Computed interface design of a nanobody against a bacterial cupin domain-containing protein

The target is a cupin domain-containing protein from Bacteria, and the sequence modelled here may be one domain of a longer chain: MGSSLERIISTGQTTPAGEWYDQDTDEWVILLQGEAEISYADGSTIKLGKGDYVFIPAHQKHRIEYTTSEPACLWLAVHVNKGNPERN
The binder is a nanobody of 124 residues, and the starting design reads: QVQLVESGGGSVQAGGSLRLSCAASGSISDFELMAWFRQAPGKGREGVAVIFLETLYADAVKGRFTISQDNAKNTLYLQMNSLKPEDTAMYYCAAADSLETGNPFTSEEGIQYWGQGTQVTVSS

Co-folded model of the target and the binder:
Amino acid sequence: MGSSLERIISTGQTTPAGEWYDQDTDEWVILLQGEAEISYADGSTIKLGKGDYVFIPAHQKHRIEYTTSEPACLWLAVHVNKGNPERN
Amino acid sequence: QVQLVESGGGSVQAGGSLRLSCAASGSISDFELMAWFRQAPGKGREGVAVIFLETLYADAVKGRFTISQDNAKNTLYLQMNSLKPEDTAMYYCAAADSLETGNPFTSEEGIQYWGQGTQVTVSS
């Protein structure tokens, strides 16, 4: 289906305490530069280094715990509708 | 059932060029990721060029290598220019049709299909 691509630069920003991202679309995220950490509402975390990608389904709450400023983080985010199990 | 077969490897002097091909038995447009990996003697296999969301390259090959695909021929290519002795390695075609998390440059995790490899040797 439709998709959109964003290039994002972050330089130490984190998600404010008690706040979560909760998006309507599925998302691929790849970190092209820097280091970062994402946490999920279930308490799990993933650390990202250069080249690491992750798929985040729609409405999976997540927050940015850490981003580096030297080097700055360069993100590539692609928002897509990944196929529903019922699309066959 | 997917088969990947590489060709085009060989020996070349530093500064030279080679073009690798990877013929696939199925439609390459169905993969979420296609890539070239390489393995130098005594080292792990590493990704050098990837078609995933967009075309991505390892830092060591940026500006020198170009990955491309021809869907009509079900073929993935790697154009390698300005070759250096450190590019000497076995080069593998790789593909995945389902991904979740990983790193296409530093990890074989998530790769589902591999070719047999083609040797590239660059002499100084």
């Amino acid at each position: 289906m439709g998709s959109s691509l964003e290039r994002i630069i972050s330089t130490g920003q984190t998600t404010p305490a008690g706040e979560w991202y909760d998006q309507d679309t599925d998302e691929w995220v790849i970190l092209l530069q820097g280091e970062a950490e994402i946490s999920y509402a279930d308490g799990s975390t993933i650390k990202l280094g250069k080249g690491d990608y992750v798929f985040i389904p729609a409405h999976q709450k997540h927050r940015i715990e850490y981003t580096t400023s030297e080097p700055a983080c360069l993100w590539l985010a692609v928002h897509v509708n990944k196929g529903n199990p019922e699309r066959n | 059932q997917v088969q990947l077969v590489e060709s085009g490897g060989g020996s070349v002097q530093a500064g030279g060029s080679l073009r690798l091909s990877c013929a696939a038995s199925g439609s390459i447009s169905d993969f979420e990721l296609m890539a070239w990996f390489r393995q130098a003697p005594g080292k792990g296999r590493e990704g050098v060029a990837v078609i995933f969301l967009e075309t991505l390259y390892a830092d060591a090959v940026k500006g020198r290598f170009t990955i491309s695909q021809d869907n009509a021929k079900n073929t993935l290519y790697l154009q390698m220019n300005s070759l250096k002795p450190e590019d000497t390695a076995m080069y593998y075609c790789a593909a995945a049709d389902s991904l979740e998390t990983g790193n296409p440059f530093t990890s074989e995790e998530g790769i589902q299909y591999w070719g047999q490899g083609t040797q590239v040797t660059v002499s100084s």

Residues in both chains are numbered sequentially along the sequences shown, so the nanobody positions do not follow an antibody numbering scheme. Cupins are known for a compact barrel built of β-strands, and the site considered here lies mostly on strands. Everything said here about structure and binding is computed; none of it has been measured.

The site combines a greasy surface with a few charged and polar points. On the target, Trp28, Leu32, Leu76 and Val78 offer nonpolar contact, Tyr53 adds an aromatic ring, and Arg7 and Lys50 carry positive charge. In the starting design, the second binder loop (CDR2) places Phe52 against Trp28 and Tyr53, Leu53 against Trp28 and Val78, and Leu56 against Leu32. Binder Glu54 forms a salt bridge with Arg7 and also packs on Leu76, while binder Asp59 pairs with Lys50. From the first loop (CDR1), Glu32 lies against Trp28. The third loop (CDR3) runs along target residues 50 to 55: Leu99 packs on Trp28 and Tyr53, Glu100 and Gly102 form backbone-to-backbone hydrogen bonds with Phe55 and Tyr53, Thr101 and Asn103 hydrogen-bond through their side chains, and Pro104 rests on Tyr53.

The first design carries two edits in CDR3, G102W and P104I. Gly102 has no side chain and meets Tyr53 of the target through a backbone-to-backbone hydrogen bond, while Pro104 packs on the same tyrosine. If G102W and P104I are introduced together into the binder, binding to the target is predicted to weaken greatly, so the starting design is retained. The model gives no reliable placement for either new residue. The bulk of tryptophan at a position that held only glycine may be the difficulty, but the pair does not show how much each edit contributes.

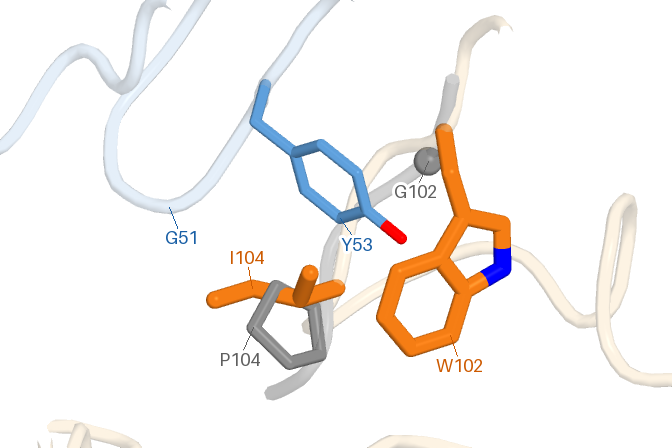
Close-up of G102W and P104I with target residues Gly51 and Tyr53; old side chains are gray, new ones orange and the target's residues blue. Each close-up shows one of several predicted models, with close polar atoms joined by dashes; only those that persist from model to model count as bonds in the text.

The next design tests position 102 alone, with the much smaller edit G102S. The residue replaced is again the glycine whose backbone bonds to that of Tyr53. The G102S variant of the binder is predicted to lose much of its affinity, and the starting design stays in place. Ser102 has no dependable modelled position, so its contacts cannot be described. Since serine is small, the result suggests that even a modest polar side chain is unwelcome here.

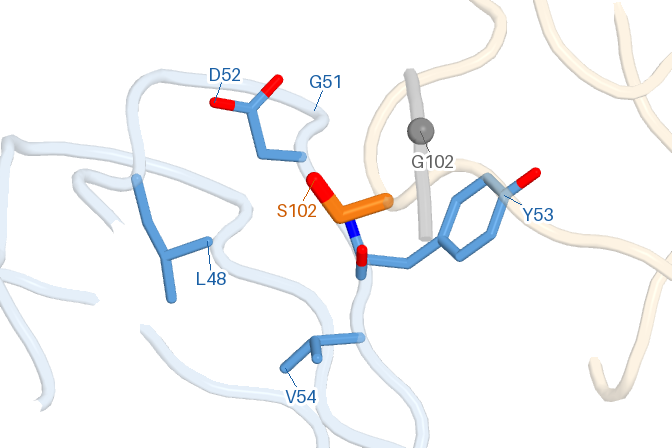
Close-up of G102S, with the variant laid onto the earlier design's pose, and target residues Leu48, Gly51, Asp52, Tyr53 and Val54.

Attention moves to CDR2 with the paired edits L53P and L56S. In the starting design, Leu53 packs on Trp28 and Val78 of the target, and Leu56 packs on Leu32. Seemingly, the predicted affinity of the L53P and L56S variant is far lower than that of the best design so far, which remains the starting design. Neither new residue is placed with confidence. Both edits remove a leucine from a nonpolar part of the target, a plausible reason for the loss, although the shares of the two cannot be separated.

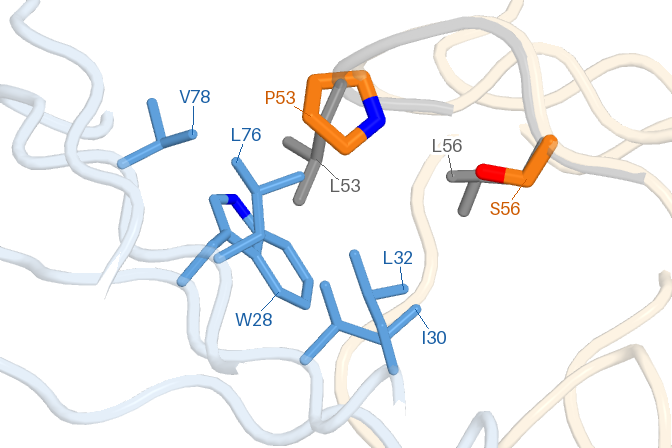
Close-up of L53P and L56S, with the variant laid onto the earlier design's pose, and target residues Trp28, Ile30, Leu32, Leu76 and Val78.

The following design changes the start of the CDR3 contact with L99Y. Leu99 sits between two aromatic residues of the target, packing on both Trp28 and Tyr53. The predicted binding call for L99Y against the target is a heavy loss, and the edit is not kept. No trustworthy position emerges for Tyr99. Tyrosine is larger than leucine and brings a polar hydroxyl, either of which may suit this nonpolar contact poorly.

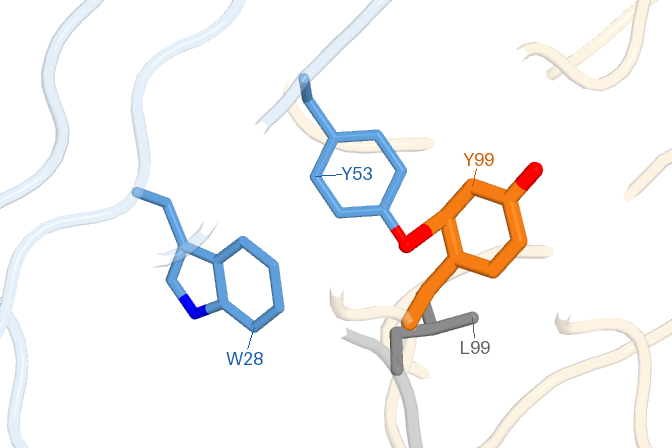
Close-up of L99Y with target residues Trp28 and Tyr53.

Position 53 returns with the single edit L53Q. The leucine it replaces lies against Trp28 and Val78. If L53Q is introduced into the binder, binding to the target is expected to weaken greatly, and the starting design is still the one to build on. The new glutamine cannot be placed reliably. It is similar in length to leucine but polar, so the likely cost is the loss of a greasy side chain facing greasy target residues.

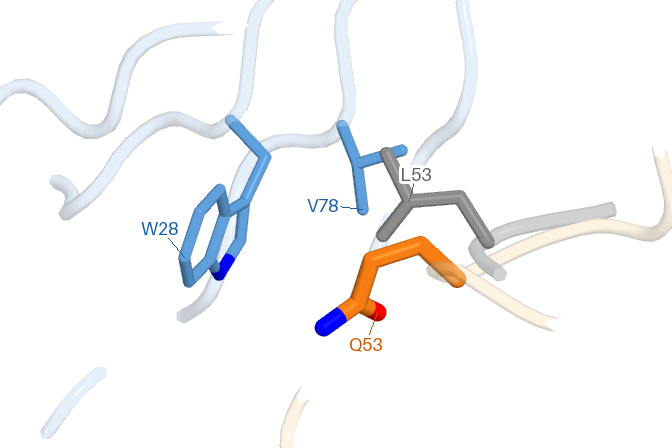
Close-up of L53Q with target residues Trp28 and Val78.

The next design joins an edit in CDR2, D59W, to one in CDR3, F105Y. Asp59 forms a salt bridge with Lys50 of the target, whereas Phe105 has no steady contact with it. The variant carrying D59W and F105Y is predicted to lose affinity plainly, and neither edit is carried forward. Both new residues lack a confident placement. Tryptophan has no negative charge to offer Lys50, which may explain the result, though the part played by F105Y remains unknown.

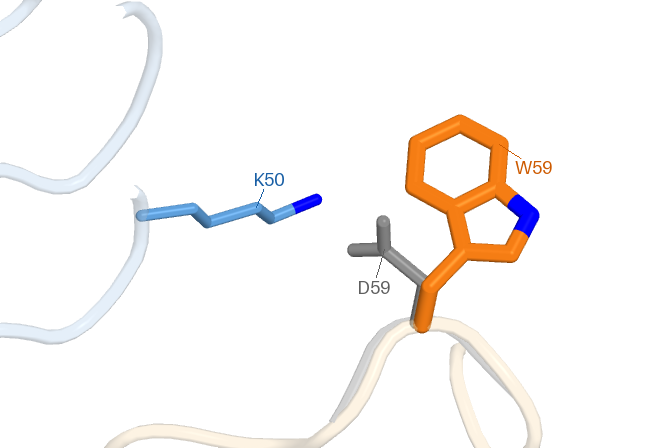
Close-up of D59W, with the variant laid onto the earlier design's pose, and target residue Lys50.

Position 104 is then examined alone, through P104V. The proline packs on Tyr53 of the target and makes no other listed contact. Seemingly, the predicted affinity of the P104V variant is higher than that of the starting design, and it becomes the best design so far. Val104 now packs on Ile30, Gly51 and Tyr53, and its backbone forms a hydrogen bond with the backbone of Gly51. The neighboring Phe105 also comes to rest on Gly51. The gain probably reflects this wider contact by a small nonpolar side chain, together with the added hydrogen bond.

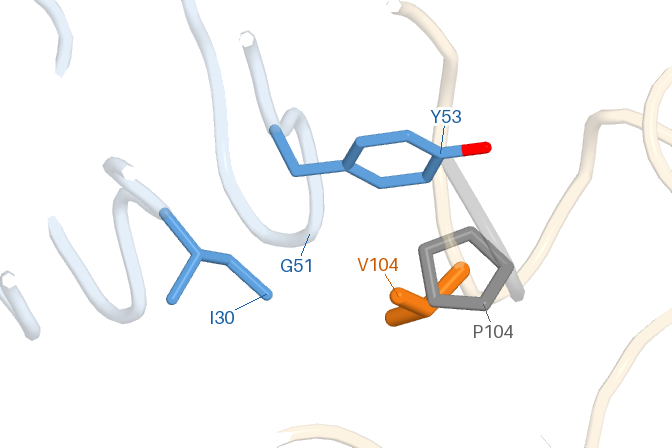
Close-up of P104V with target residues Ile30, Gly51 and Tyr53.

With Val104 in place, the next edit is G110P, farther along CDR3. Gly110 makes no steady contact with the target. The predicted binding call for G110P against the target is a clear gain, and Pro110 joins Val104 in the best design so far. The new proline only grazes Tyr53, too slight a contact to account for the result. Proline is more rigid than glycine, so a steadier loop is possible, but the contacts do not show it.

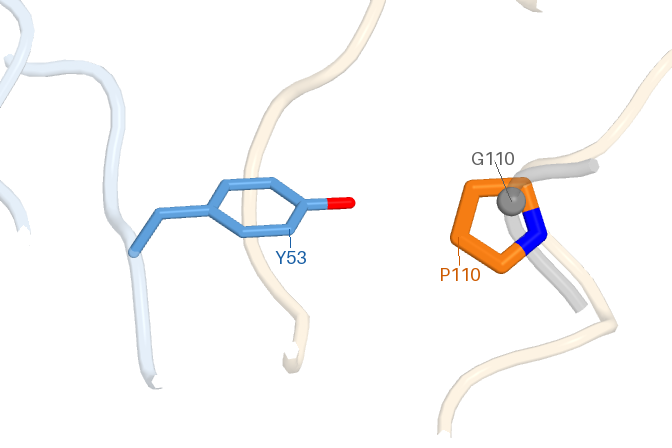
Close-up of G110P with target residue Tyr53.

The next design turns to CDR1 with E32Y. In the best design so far, Glu32 forms a salt bridge with Lys82 of the target. If E32Y is introduced into the binder, binding to the target is predicted to weaken sharply, and Glu32 is kept. Tyr32 finds no steady contact. Elsewhere, Phe52 gains packing on Ile30, the backbone of Tyr57 hydrogen-bonds to Lys50, and Phe105 packs on Lys50, while Val104 loses its contact with Ile30. These gains do not offset the predicted loss, for which the missing negative charge opposite Lys82 is a reasonable explanation.

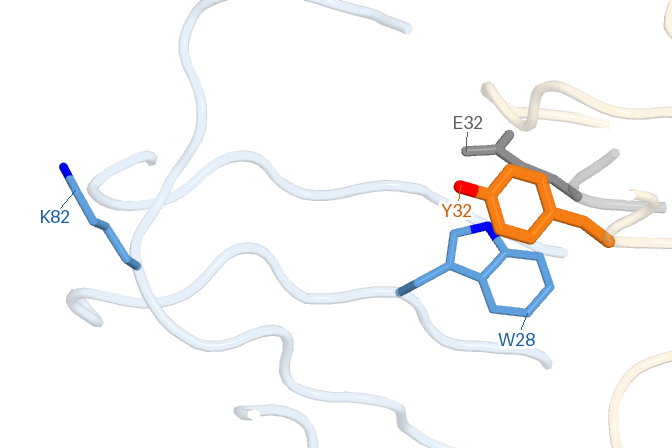
Close-up of E32Y with target residues Trp28 and Lys82.

L99Y is now tried again, this time in the design that holds Val104 and Pro110. Leu99 still packs on Trp28 and Tyr53 of the target, as it did at the start. The L99Y variant of the binder is again predicted to lose a great deal of affinity, and Leu99 stays. Tyr99 has no reliable position here either. The edits at 104 and 110 do not make tyrosine acceptable, which fits the view that this spot prefers leucine's purely nonpolar side chain.

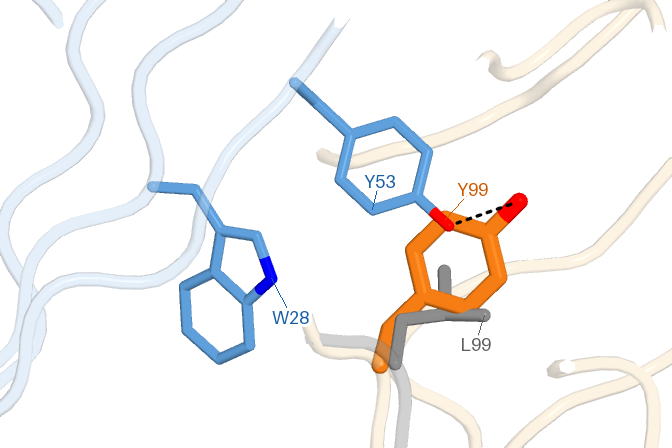
Close-up of L99Y, in the design with Val104 and Pro110, with target residues Trp28 and Tyr53.

The edit V104P restores the original proline while leaving Pro110 in place. Val104 packs on Ile30, Gly51 and Tyr53, and shares a backbone-to-backbone hydrogen bond with Gly51. Seemingly, the predicted affinity of the V104P variant is far lower than that of the best design so far, so valine is retained. Pro104 keeps only its packing on Tyr53, and Phe105 loses its contact with Gly51. The likely cause is the loss of the contacts that valine had brought.

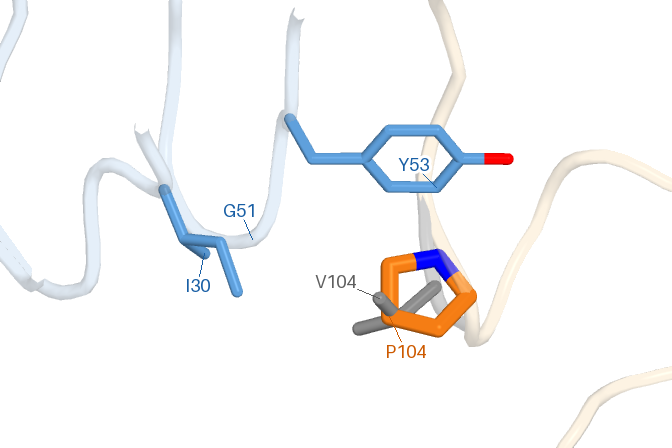
Close-up of V104P with target residues Ile30, Gly51 and Tyr53.

The same position is next given a much larger side chain, V104W. The valine it replaces has the contacts just described, with Ile30, Gly51 and Tyr53. The predicted binding call for V104W against the target is a severe loss, and Val104 remains. The model does not settle on a position for the tryptophan. Both side chains are nonpolar, so size is the more likely obstacle.

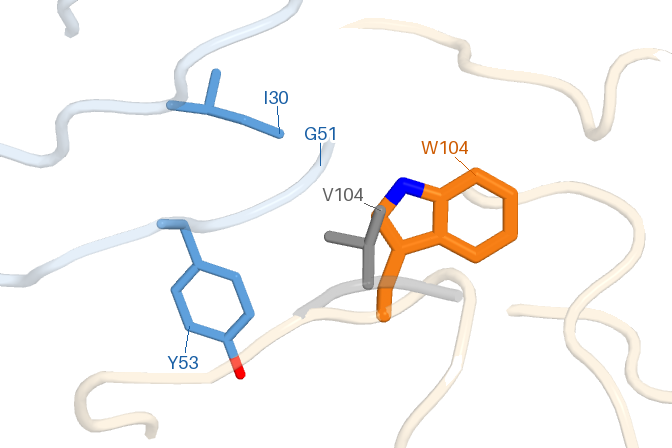
Close-up of V104W with target residues Ile30, Gly51 and Tyr53.

One residue earlier in the loop, the edit is N103P. The side chain of Asn103 hydrogen-bonds to the backbone of Lys50 and to Asp52, and the residue packs on Gly51. If N103P is introduced into the binder, binding to the target is predicted to weaken greatly, and asparagine is kept. Pro103 is not placed with any confidence. Its side chain has no polar group with which to replace asparagine's hydrogen bonds, which probably matters at so polar a point.

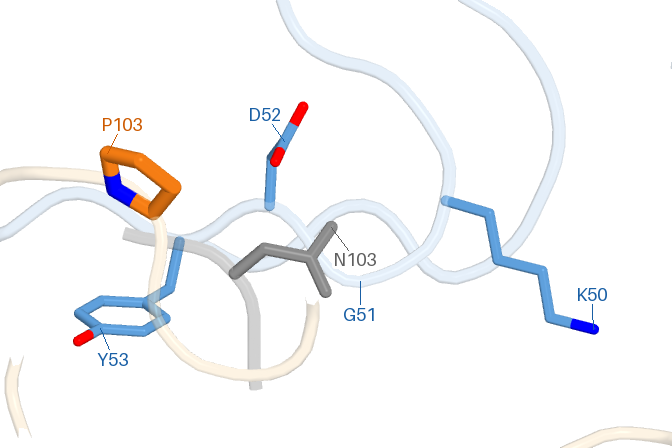
Close-up of N103P, with the variant laid onto the earlier design's pose, and target residues Lys50, Gly51, Asp52 and Tyr53.

T55E changes a CDR2 residue that has no steady contact with the target. The T55E variant of the binder is predicted to keep its affinity at about the same level, and the best design so far is left unchanged. Glu55 makes no steady contact either. An added negative charge seems to matter little at a position that does not engage the target.

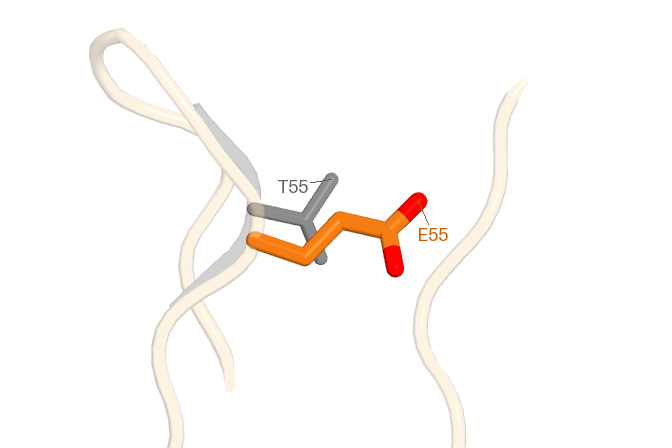
Close-up of T55E, where no target residue is close enough to be drawn.

E100D shortens an acidic side chain in CDR3. Glu100 meets Phe55 of the target through a hydrogen bond between the two backbones. Seemingly, the predicted affinity of the E100D variant is about the same as that of the best design so far, and the edit is not adopted. Asp100 makes the same backbone-to-backbone bond with Phe55. The edit preserves both that contact and the negative charge, which is consistent with so small an effect.

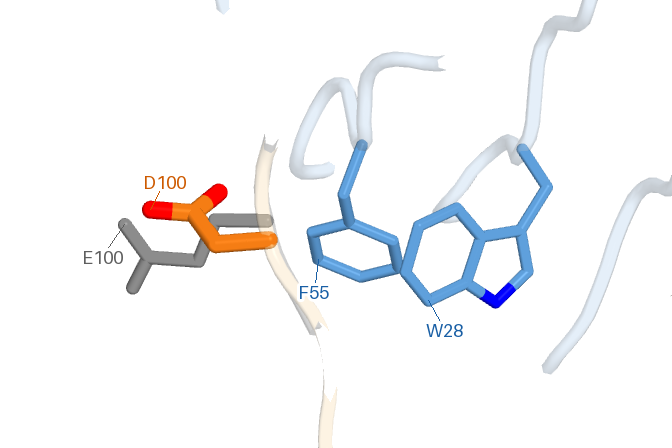
Close-up of E100D with target residues Trp28 and Phe55.

The next design combines S98R and T101K, both in CDR3. Ser98 has no steady contact with the target, and in the best design so far Thr101 merely brushes Ile46, Tyr53 and Val54. The predicted binding call for S98R and T101K against the target is a clear gain, and both edits are carried forward. Arg98 still lacks a steady contact, whereas Lys101 packs on Ile46 and Val54. The long, partly nonpolar lysine side chain may help through this packing, but the two edits are not tested apart and Arg98 could also contribute.

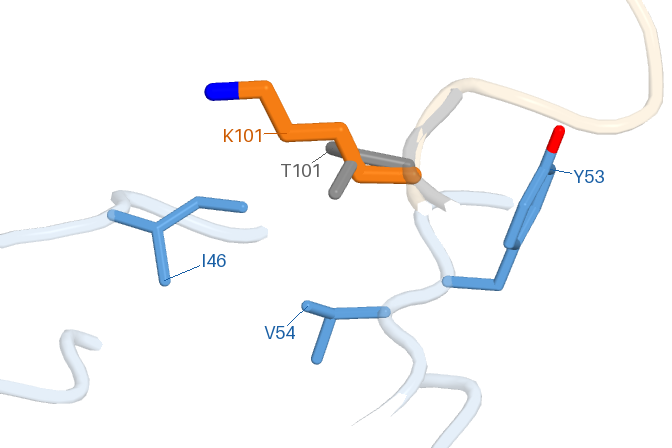
Close-up of T101K with target residues Ile46, Tyr53 and Val54.

This last design is the best overall. It carries P104V, G110P, S98R and T101K, and is predicted to bind far better than the starting design, through an interface modelled with moderate confidence: QVQLVESGGGSVQAGGSLRLSCAASGSISDFELMAWFRQAPGKGREGVAVIFLETLYADAVKGRFTISQDNAKNTLYLQMNSLKPEDTAMYYCAAADRLEKGNVFTSEEPIQYWGQGTQVTVSS

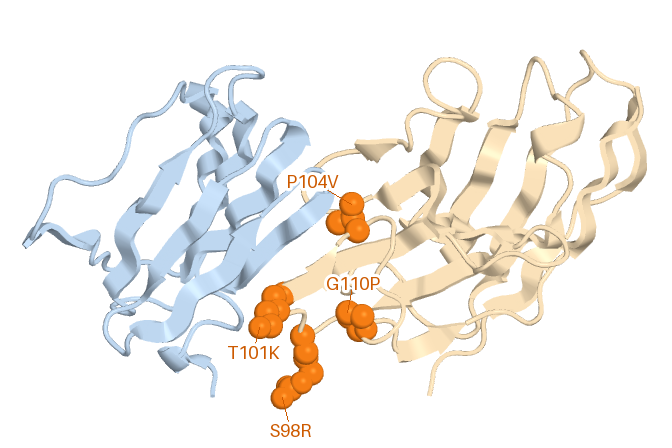
The whole final complex, with the target in pale blue, the binder in pale orange and the side chains that differ from the start shown as orange spheres.

Taken together, the predictions favor a binder that meets the nonpolar surface around Trp28 with leucine at positions 53 and 99. Glutamine at 53 and tyrosine at 99 are both predicted to be costly. Leu56, packed on Leu32, probably belongs to the same group, but it is edited only alongside Leu53. Along the target strand, position 102 favors glycine, since even serine is predicted to be harmful, and position 103 favors asparagine, whose side chain can hydrogen-bond with the target. Position 104 favors valine, a small nonpolar residue, over both proline and tryptophan.

Charge matters at particular points. An acid at position 32 is favored over tyrosine, and Asp59 appears useful opposite Lys50, although it is replaced only together with Phe105. Glu54, paired with Arg7, is never edited, so its importance is inferred from its contacts alone. Lysine at 101 and arginine at 98 are favored as a pair, and proline at 110 is favored for reasons the contacts leave open. Position 100 accepts either acid, and position 55 tolerates glutamate. What the predictions advise against is a polar side chain in place of the leucines at 53 and 99, any side chain tried so far at position 102, and the bulk of tryptophan at 104.